# Interface substitutions in an antibody Fv against glutaredoxin

The surface of glutaredoxin covered by this Fv comprised the N-terminal helix, a neighbouring strand with nearby loops, and the C-terminal end. All structures and binding outcomes described here were predicted computationally, not measured.

Target sequence: MGPELRESIDAFVAEHRVVLFMKGTKDAPRCGFSNTCVQILNSMNVPFADVDILANEDLRQGMKDYSSWPTFPQLYVGGEFFGGCDITVDAFKDGSLKEELERAMLE

Starting design: VH: QVQLVQSGAEVKKPGASVKVSCKASGYTFTNGYINWMRQAPGQGLEWMGWIVEFFGATTYADKFQGRVTFTLDTSISTAYMELSRLRSDDTAVYYCARRLLKKLGGDDGYWGQGTLVTVSS VL: DVVMTQSPLSLPVTLGQPASISCRSSQSILHITSSNSVHWYLQKPGQSPQLLIYLVSKRASGVPDRFSGSGSGTDFTLKISRVEAEDVGVYYCMQTYGQTSTFGQGTKLEIK

Numbering is sequential along each chain. Binder residues carry the prefix VH or VL, and unprefixed residues belong to the target.

In the starting design, VH Trp50, VH Val52 and VH Phe55 gathered around Phe12 on the helix. Further along it, VH Arg99 formed a salt bridge with Glu15, and VH Tyr33 hydrogen-bonded to His16. VL Tyr97 and VL Gln99 covered the stretch from Pro47 to Asp50.

## The helix face and adjoining loop

The first candidate, VH Asn31→Asp + VH Tyr33→Trp, underperformed the starting design in silico. The asparagine had hydrogen-bonded to Ser8, while the tyrosine lay against Glu15 and bonded to His16. The candidate could not be placed reliably. Tryptophan is bulkier and lacks tyrosine's hydroxyl, but the added charge could also have been responsible.

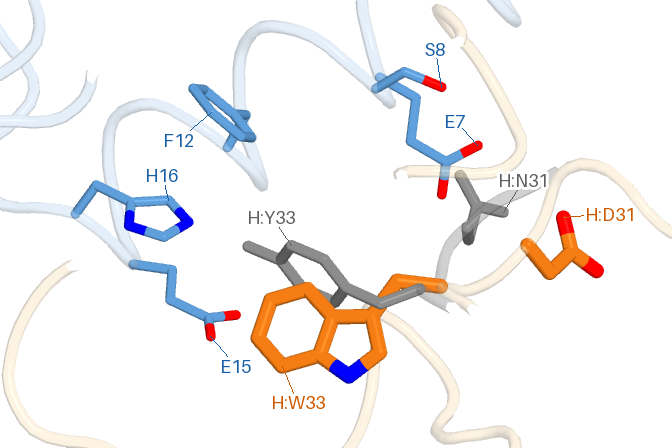
VH Asn31→Asp + VH Tyr33→Trp near Ser8, Phe12, Glu15 and His16, with old side chains gray, new ones orange and target residues blue. These views use one predicted model apiece and draw its polar contacts as dashes; the discussion ignores those that don't recur across predictions.

VH Arg99→Asn + VL Tyr97→Leu also underperformed, with no dependable binding geometry. Asparagine cannot reproduce the arginine's salt bridge to Glu15, and leucine lacks the ring that had rested on Pro47. Either loss may have mattered.

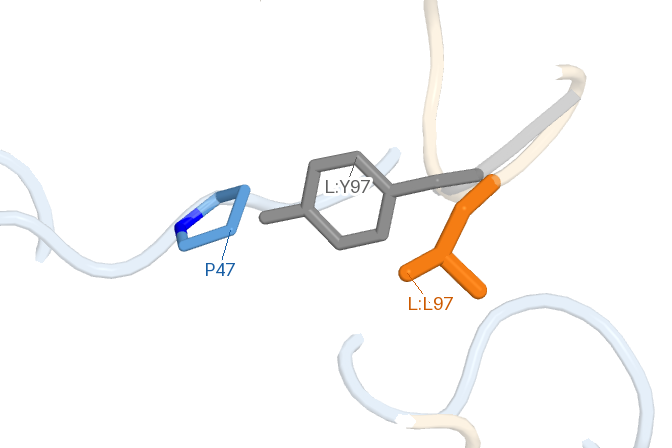
VL Tyr97→Leu beside Pro47, overlaid on the earlier pose.

## CDR-L1 and the end of the helix

The candidate with VL Ser34→Trp + VL Val56→Ile outperformed the start in silico and became the best design so far. Neither original residue had held a steady contact; the tryptophan only grazed Glu15, and the isoleucine found no lasting partner. Elsewhere, VH Tyr33 gained Phe12 and VL His31 engaged Arg17, while VH Phe55 left Val51 and VH Lys102 lost its backbone bond to Glu15. The benefit may therefore have been indirect.

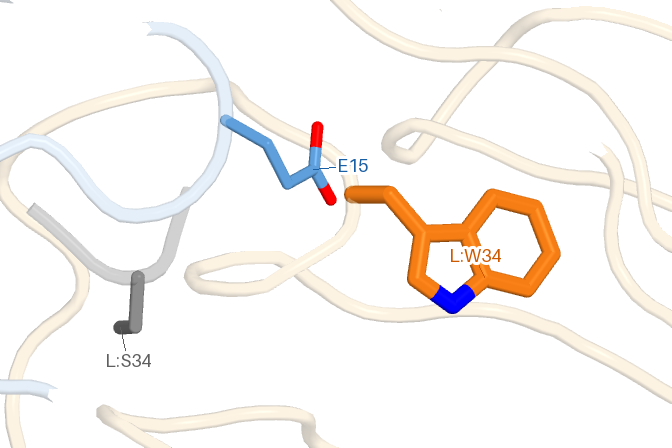
VL Ser34→Trp beside Glu15.

VH Leu104→Asp + VL His31→Gly outperformed that design by a wide margin, and both substitutions were kept. The leucine had skimmed Glu15, whereas the histidine had lain against Arg17, Met105 and Glu107, hydrogen-bonding to Arg17 and the Glu107 backbone. Neither replacement made steady contact. VL Ile32 gained Leu106, and VH Tyr33 stopped packing against His16. These contacts do not explain the gain, although glycine may have let the loop relax, and aspartate generally suits solvent better than leucine.

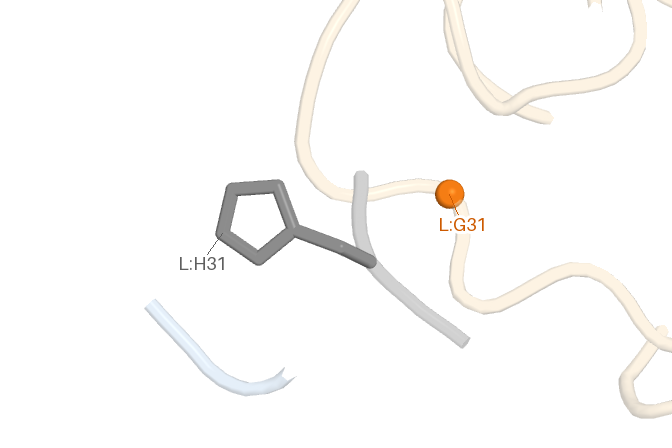
VL His31→Gly, with no target residue near enough to be drawn.

## CDR-H2 and contacts flanking the helix

With VH Phe55→Asn + VL Gln99→Val, the candidate greatly underperformed the best design so far and had no reliable pose. The phenylalanine had nestled among Leu5, Ser8, Phe12 and Leu59, its backbone bonding to Asn56. The glutamine had hydrogen-bonded to Lys26 and Asp50. A polar group facing a greasy patch and a nonpolar one facing charged partners were both plausible mismatches.

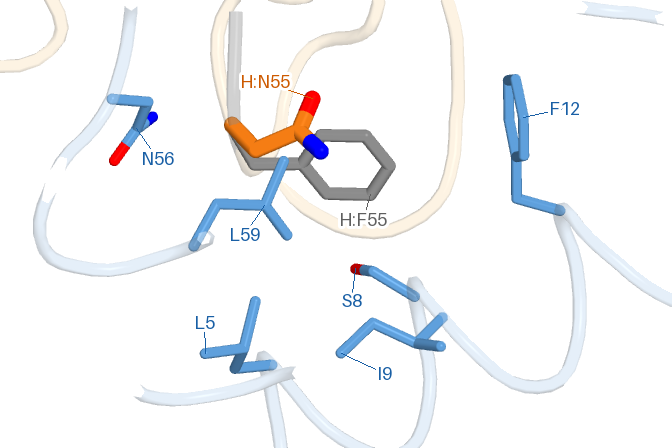
VH Phe55→Asn among Leu5, Phe12 and Leu59, overlaid on the earlier pose.

VH Phe55→Tyr + VL Asn36→Pro likewise underperformed heavily in silico, leaving the new contacts uncertain. Tyrosine kept the ring but may have brought a hydroxyl into the hydrophobic patch. The asparagine had only brushed Met105, yet proline there could have distorted CDR-L1.

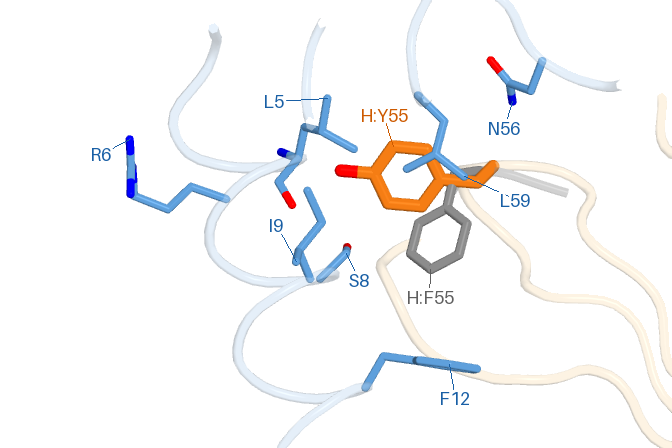
VH Phe55→Tyr near Leu5, Ile9, Phe12 and Leu59, overlaid on the earlier pose.

The pair VH Lys103→Pro + VL Trp34→Pro underperformed by a large margin. The lysine's faint contacts with Ala11 and Ala14 vanished, while VL Pro34 sat more firmly against Glu15 than the tryptophan had. VL Thr33 lost its hold on Glu15, and the hydrogen bond from VL Ser35 moved to that glutamate's backbone. Proline's restricted geometry may have reshaped either loop.

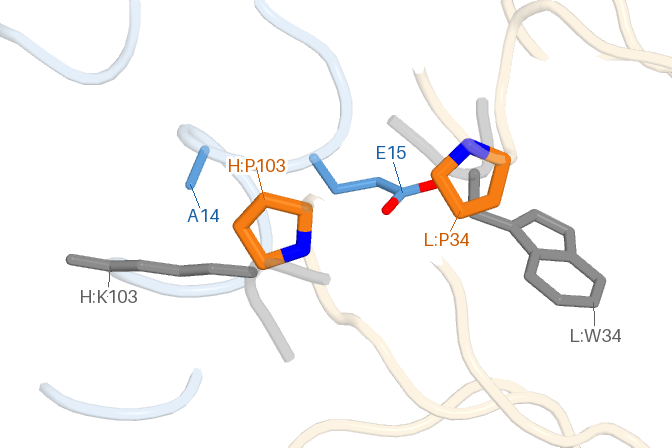
VH Lys103→Pro + VL Trp34→Pro beside Ala14 and Glu15.

VH Phe55→Thr + VL Gly98→Ile strongly underperformed, and no trustworthy complex emerged. Threonine was probably too small and polar to replace the ring between Leu5, Phe12 and Leu59. The glycine had lightly touched His16 and Pro47, where a branched side chain may have lacked room.

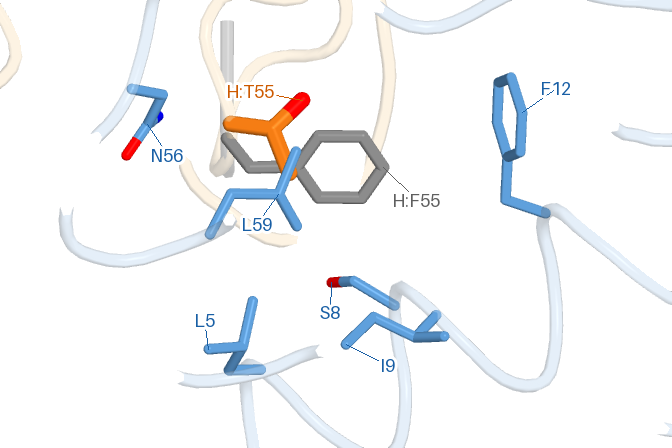
VH Phe55→Thr facing Leu5, Phe12 and Leu59, overlaid on the earlier pose.

Combining VH Tyr33→Ala + VL Gln99→Phe gave a candidate that underperformed severely in silico. Its placement was uncertain. Alanine removed the side chain that had covered Phe12 and Glu15 and bonded to His16, and phenylalanine could not supply the glutamine's hydrogen bonds to Lys26 and Asp50. Their separate costs remained unknown.

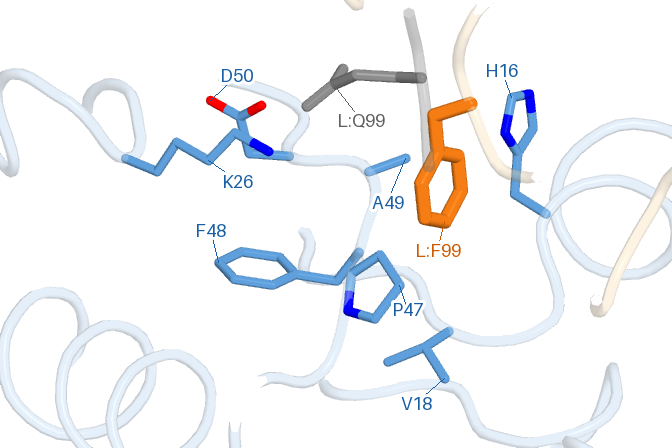
VL Gln99→Phe near Lys26, Ala49 and Asp50.

On its own, VH Phe55→Lys greatly underperformed the best design so far. No credible pose replaced the ring's packing with Leu5, Ser8, Phe12 and Leu59. Burying a charge there would be costly, and a need for a nonpolar side chain would also fit the asparagine, tyrosine and threonine candidates.

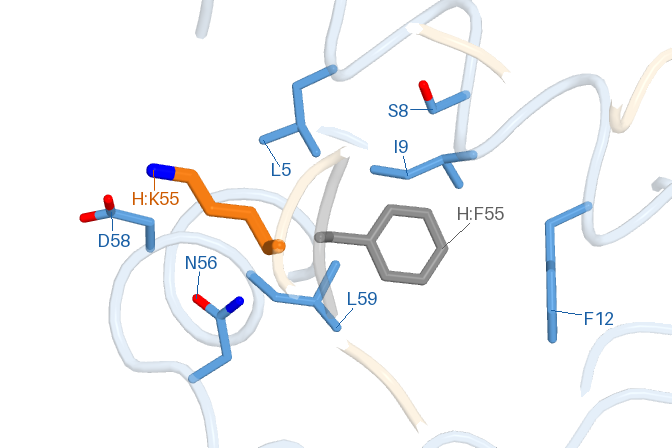
VH Phe55→Lys near Leu5, Phe12, Asp58 and Leu59, overlaid on the earlier pose.

## Around Glu15 and His16

VH Arg99→Tyr + VL Ser35→Gln underperformed markedly in silico. The arginine's salt bridge to Glu15 gave way to a glancing tyrosine contact. The serine had hydrogen-bonded to Glu15 and His16; the glutamine leaned on both but bonded only to Glu15, through its own backbone. VH Tyr33 also lost Phe12, and VH Phe55 lost its bond to Asn56, suggesting a disturbance that spread along the helix.

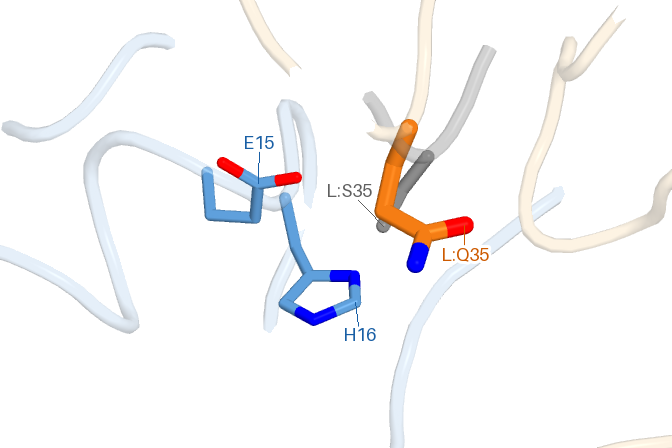
VL Ser35→Gln beside Glu15 and His16.

Tested alone, VH Arg99→Asn underperformed by a wide margin. The short, neutral asparagine made no steady contact in place of the salt bridge. Gains elsewhere, including VH Phe55 against Ile9 and a VL Gly98 backbone bond to His16, did not compensate. Charge pairing with Glu15 thus appeared important to predicted binding, consistent with every replacement of this arginine.

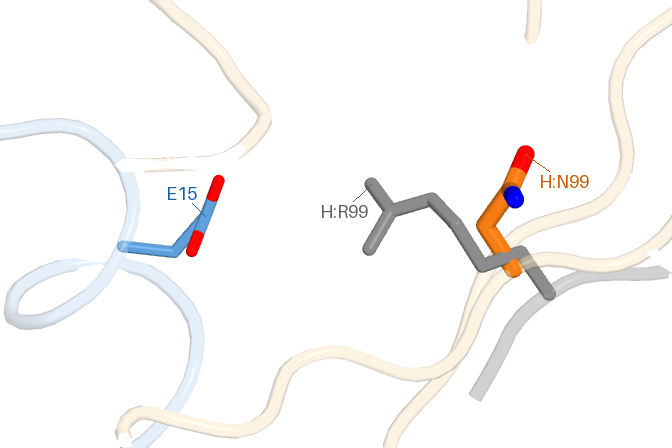
VH Arg99→Asn opposite Glu15.

The single substitution VL Gly98→Ser underperformed in silico. Where glycine had just reached His16 and Pro47, serine rested on Pro47 and hydrogen-bonded to the Phe48 backbone. VH Tyr33 regained packing with His16, but VL Ile32 lost Leu106. The contacts offered no clear explanation, though a preference for glycine's small size or flexibility would fit the isoleucine candidate too.

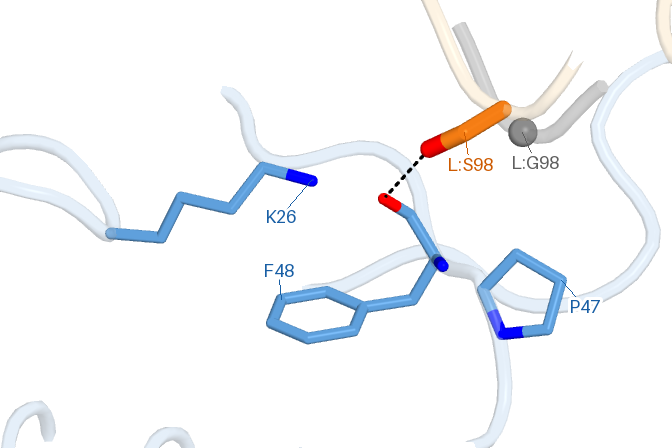
VL Gly98→Ser near Lys26, Pro47 and Phe48.

A candidate bearing VH Leu101→Val + VL Thr33→Gln also underperformed. Leucine had packed against Ala11 and Phe12, whereas the shorter valine merely grazed Ala11 and Glu15. The glutamine kept the threonine's contact with Arg17 but bonded to the backbone of Glu107 instead of Glu15. Looser contact with the helix, from either substitution, was a plausible cause.

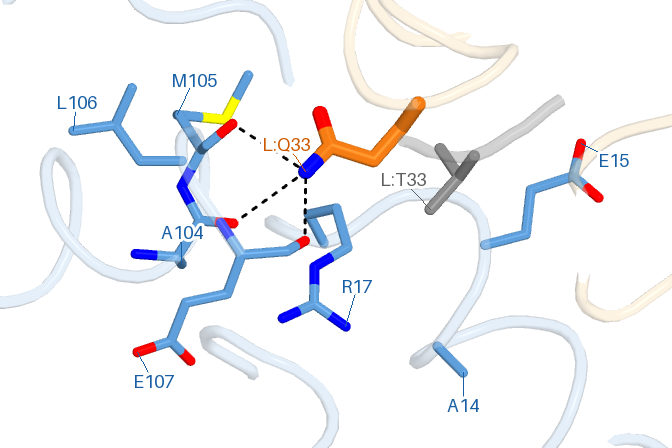
VL Thr33→Gln near Glu15, Arg17 and Glu107.

## The rims near the target's termini

VH Phe54→Ala + VH Lys102→Gly + VL Ile32→Asn outperformed the best design so far in silico, and all were carried forward. The phenylalanine's packing on Glu4, Leu5 and Ser8 shrank to light contact with Leu5 and Ser8. The isoleucine had lain against Leu106 and Glu107, while the asparagine only brushed Met105. The glycine, replacing a lysine that scarcely met Ala11 and Glu15, made a backbone hydrogen bond to Glu15. VH Lys103 also reached the Glu107 backbone, and VL Asn36 settled against Met105. CDR-H3 may have seated better, but no single substitution could be credited.

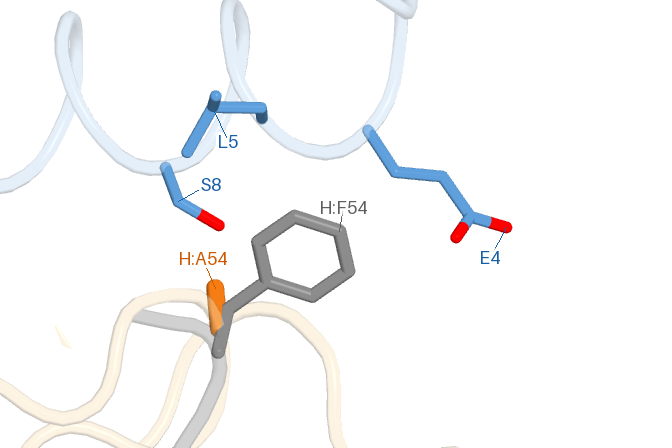
VH Phe54→Ala beside Glu4, Leu5 and Ser8.

VH Lys103→Arg in turn outperformed that design and was retained. Like lysine, arginine lay against Ala14 and bonded to the Glu107 backbone, close to the similarly charged Arg17. Elsewhere, VH Phe55 gained Ile9 and VL Leu30 gained Leu106, while VH Asn31 lost Glu7. The unchanged local contacts left the reason unclear, although the broader guanidinium group may have offered better bonding geometry.

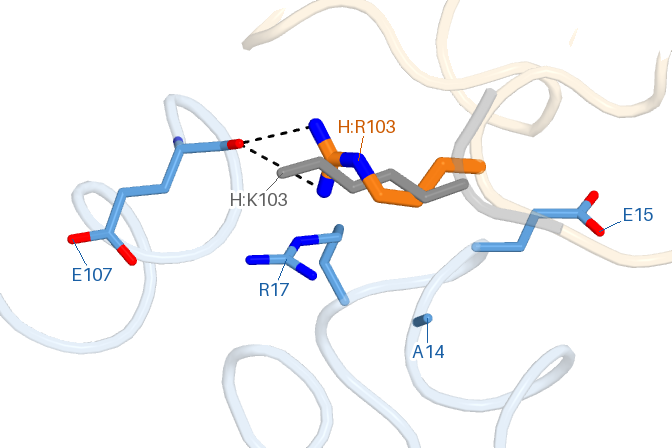
VH Lys103→Arg among Ala14, Glu15, Arg17 and Glu107.

With VH Ala54→Tyr, the candidate underperformed the best design so far in silico. Tyrosine packed on Glu4, Leu5 and Ser8, where alanine had made little contact, but VH Phe55 lost Ile9. A ring here may have hindered its neighbour's fit, although phenylalanine at this position had allowed the Ile9 contact in some candidates.

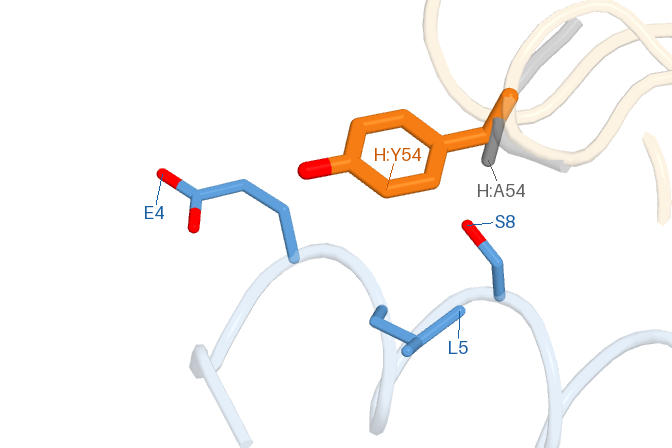
VH Ala54→Tyr beside Glu4, Leu5 and Ser8.

## The interface as a whole

The best design overall was the candidate that introduced VH Arg103, and it far outperformed the start in silico. It also carried VH Ala54, VH Gly102, VH Asp104, VL Gly31, VL Asn32, VL Trp34 and VL Ile56, and its interface was predicted with confidence.

Final design: VH: QVQLVQSGAEVKKPGASVKVSCKASGYTFTNGYINWMRQAPGQGLEWMGWIVEAFGATTYADKFQGRVTFTLDTSISTAYMELSRLRSDDTAVYYCARRLLGRDGGDDGYWGQGTLVTVSS VL: DVVMTQSPLSLPVTLGQPASISCRSSQSILGNTWSNSVHWYLQKPGQSPQLLIYLISKRASGVPDRFSGSGSGTDFTLKISRVEAEDVGVYYCMQTYGQTSTFGQGTKLEIK

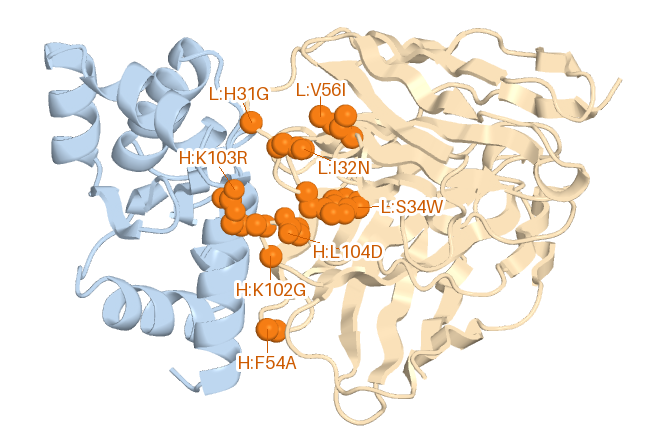
The final complex, with the target pale blue, the binder pale orange and side chains that differ from the start as orange spheres.

The predictions favored a hydrophobic grip on the helix: phenylalanine at VH 55 against Leu5, Ile9, Phe12 and Leu59, with VH Trp50, VH Val52 and VH Leu101 surrounding Phe12. Beside it they favored a long, positive side chain, VH Arg99, paired with Glu15. VH Tyr33, VL Thr33 and VL Ser35 supplied hydrogen bonds around Glu15 and His16, and VL Gln99 did so at Lys26 and Asp50, though these were varied only in combination.

Single substitutions supported glycine over serine at VL 98, alanine over tyrosine at VH 54, and arginine over lysine at VH 103. The predictions disfavored polar or charged groups at VH 55, neutral residues at VH 99 and, less certainly, proline in the contacting loops. At the rims, added contact did not reliably improve predicted binding, and several better candidates carried smaller side chains there.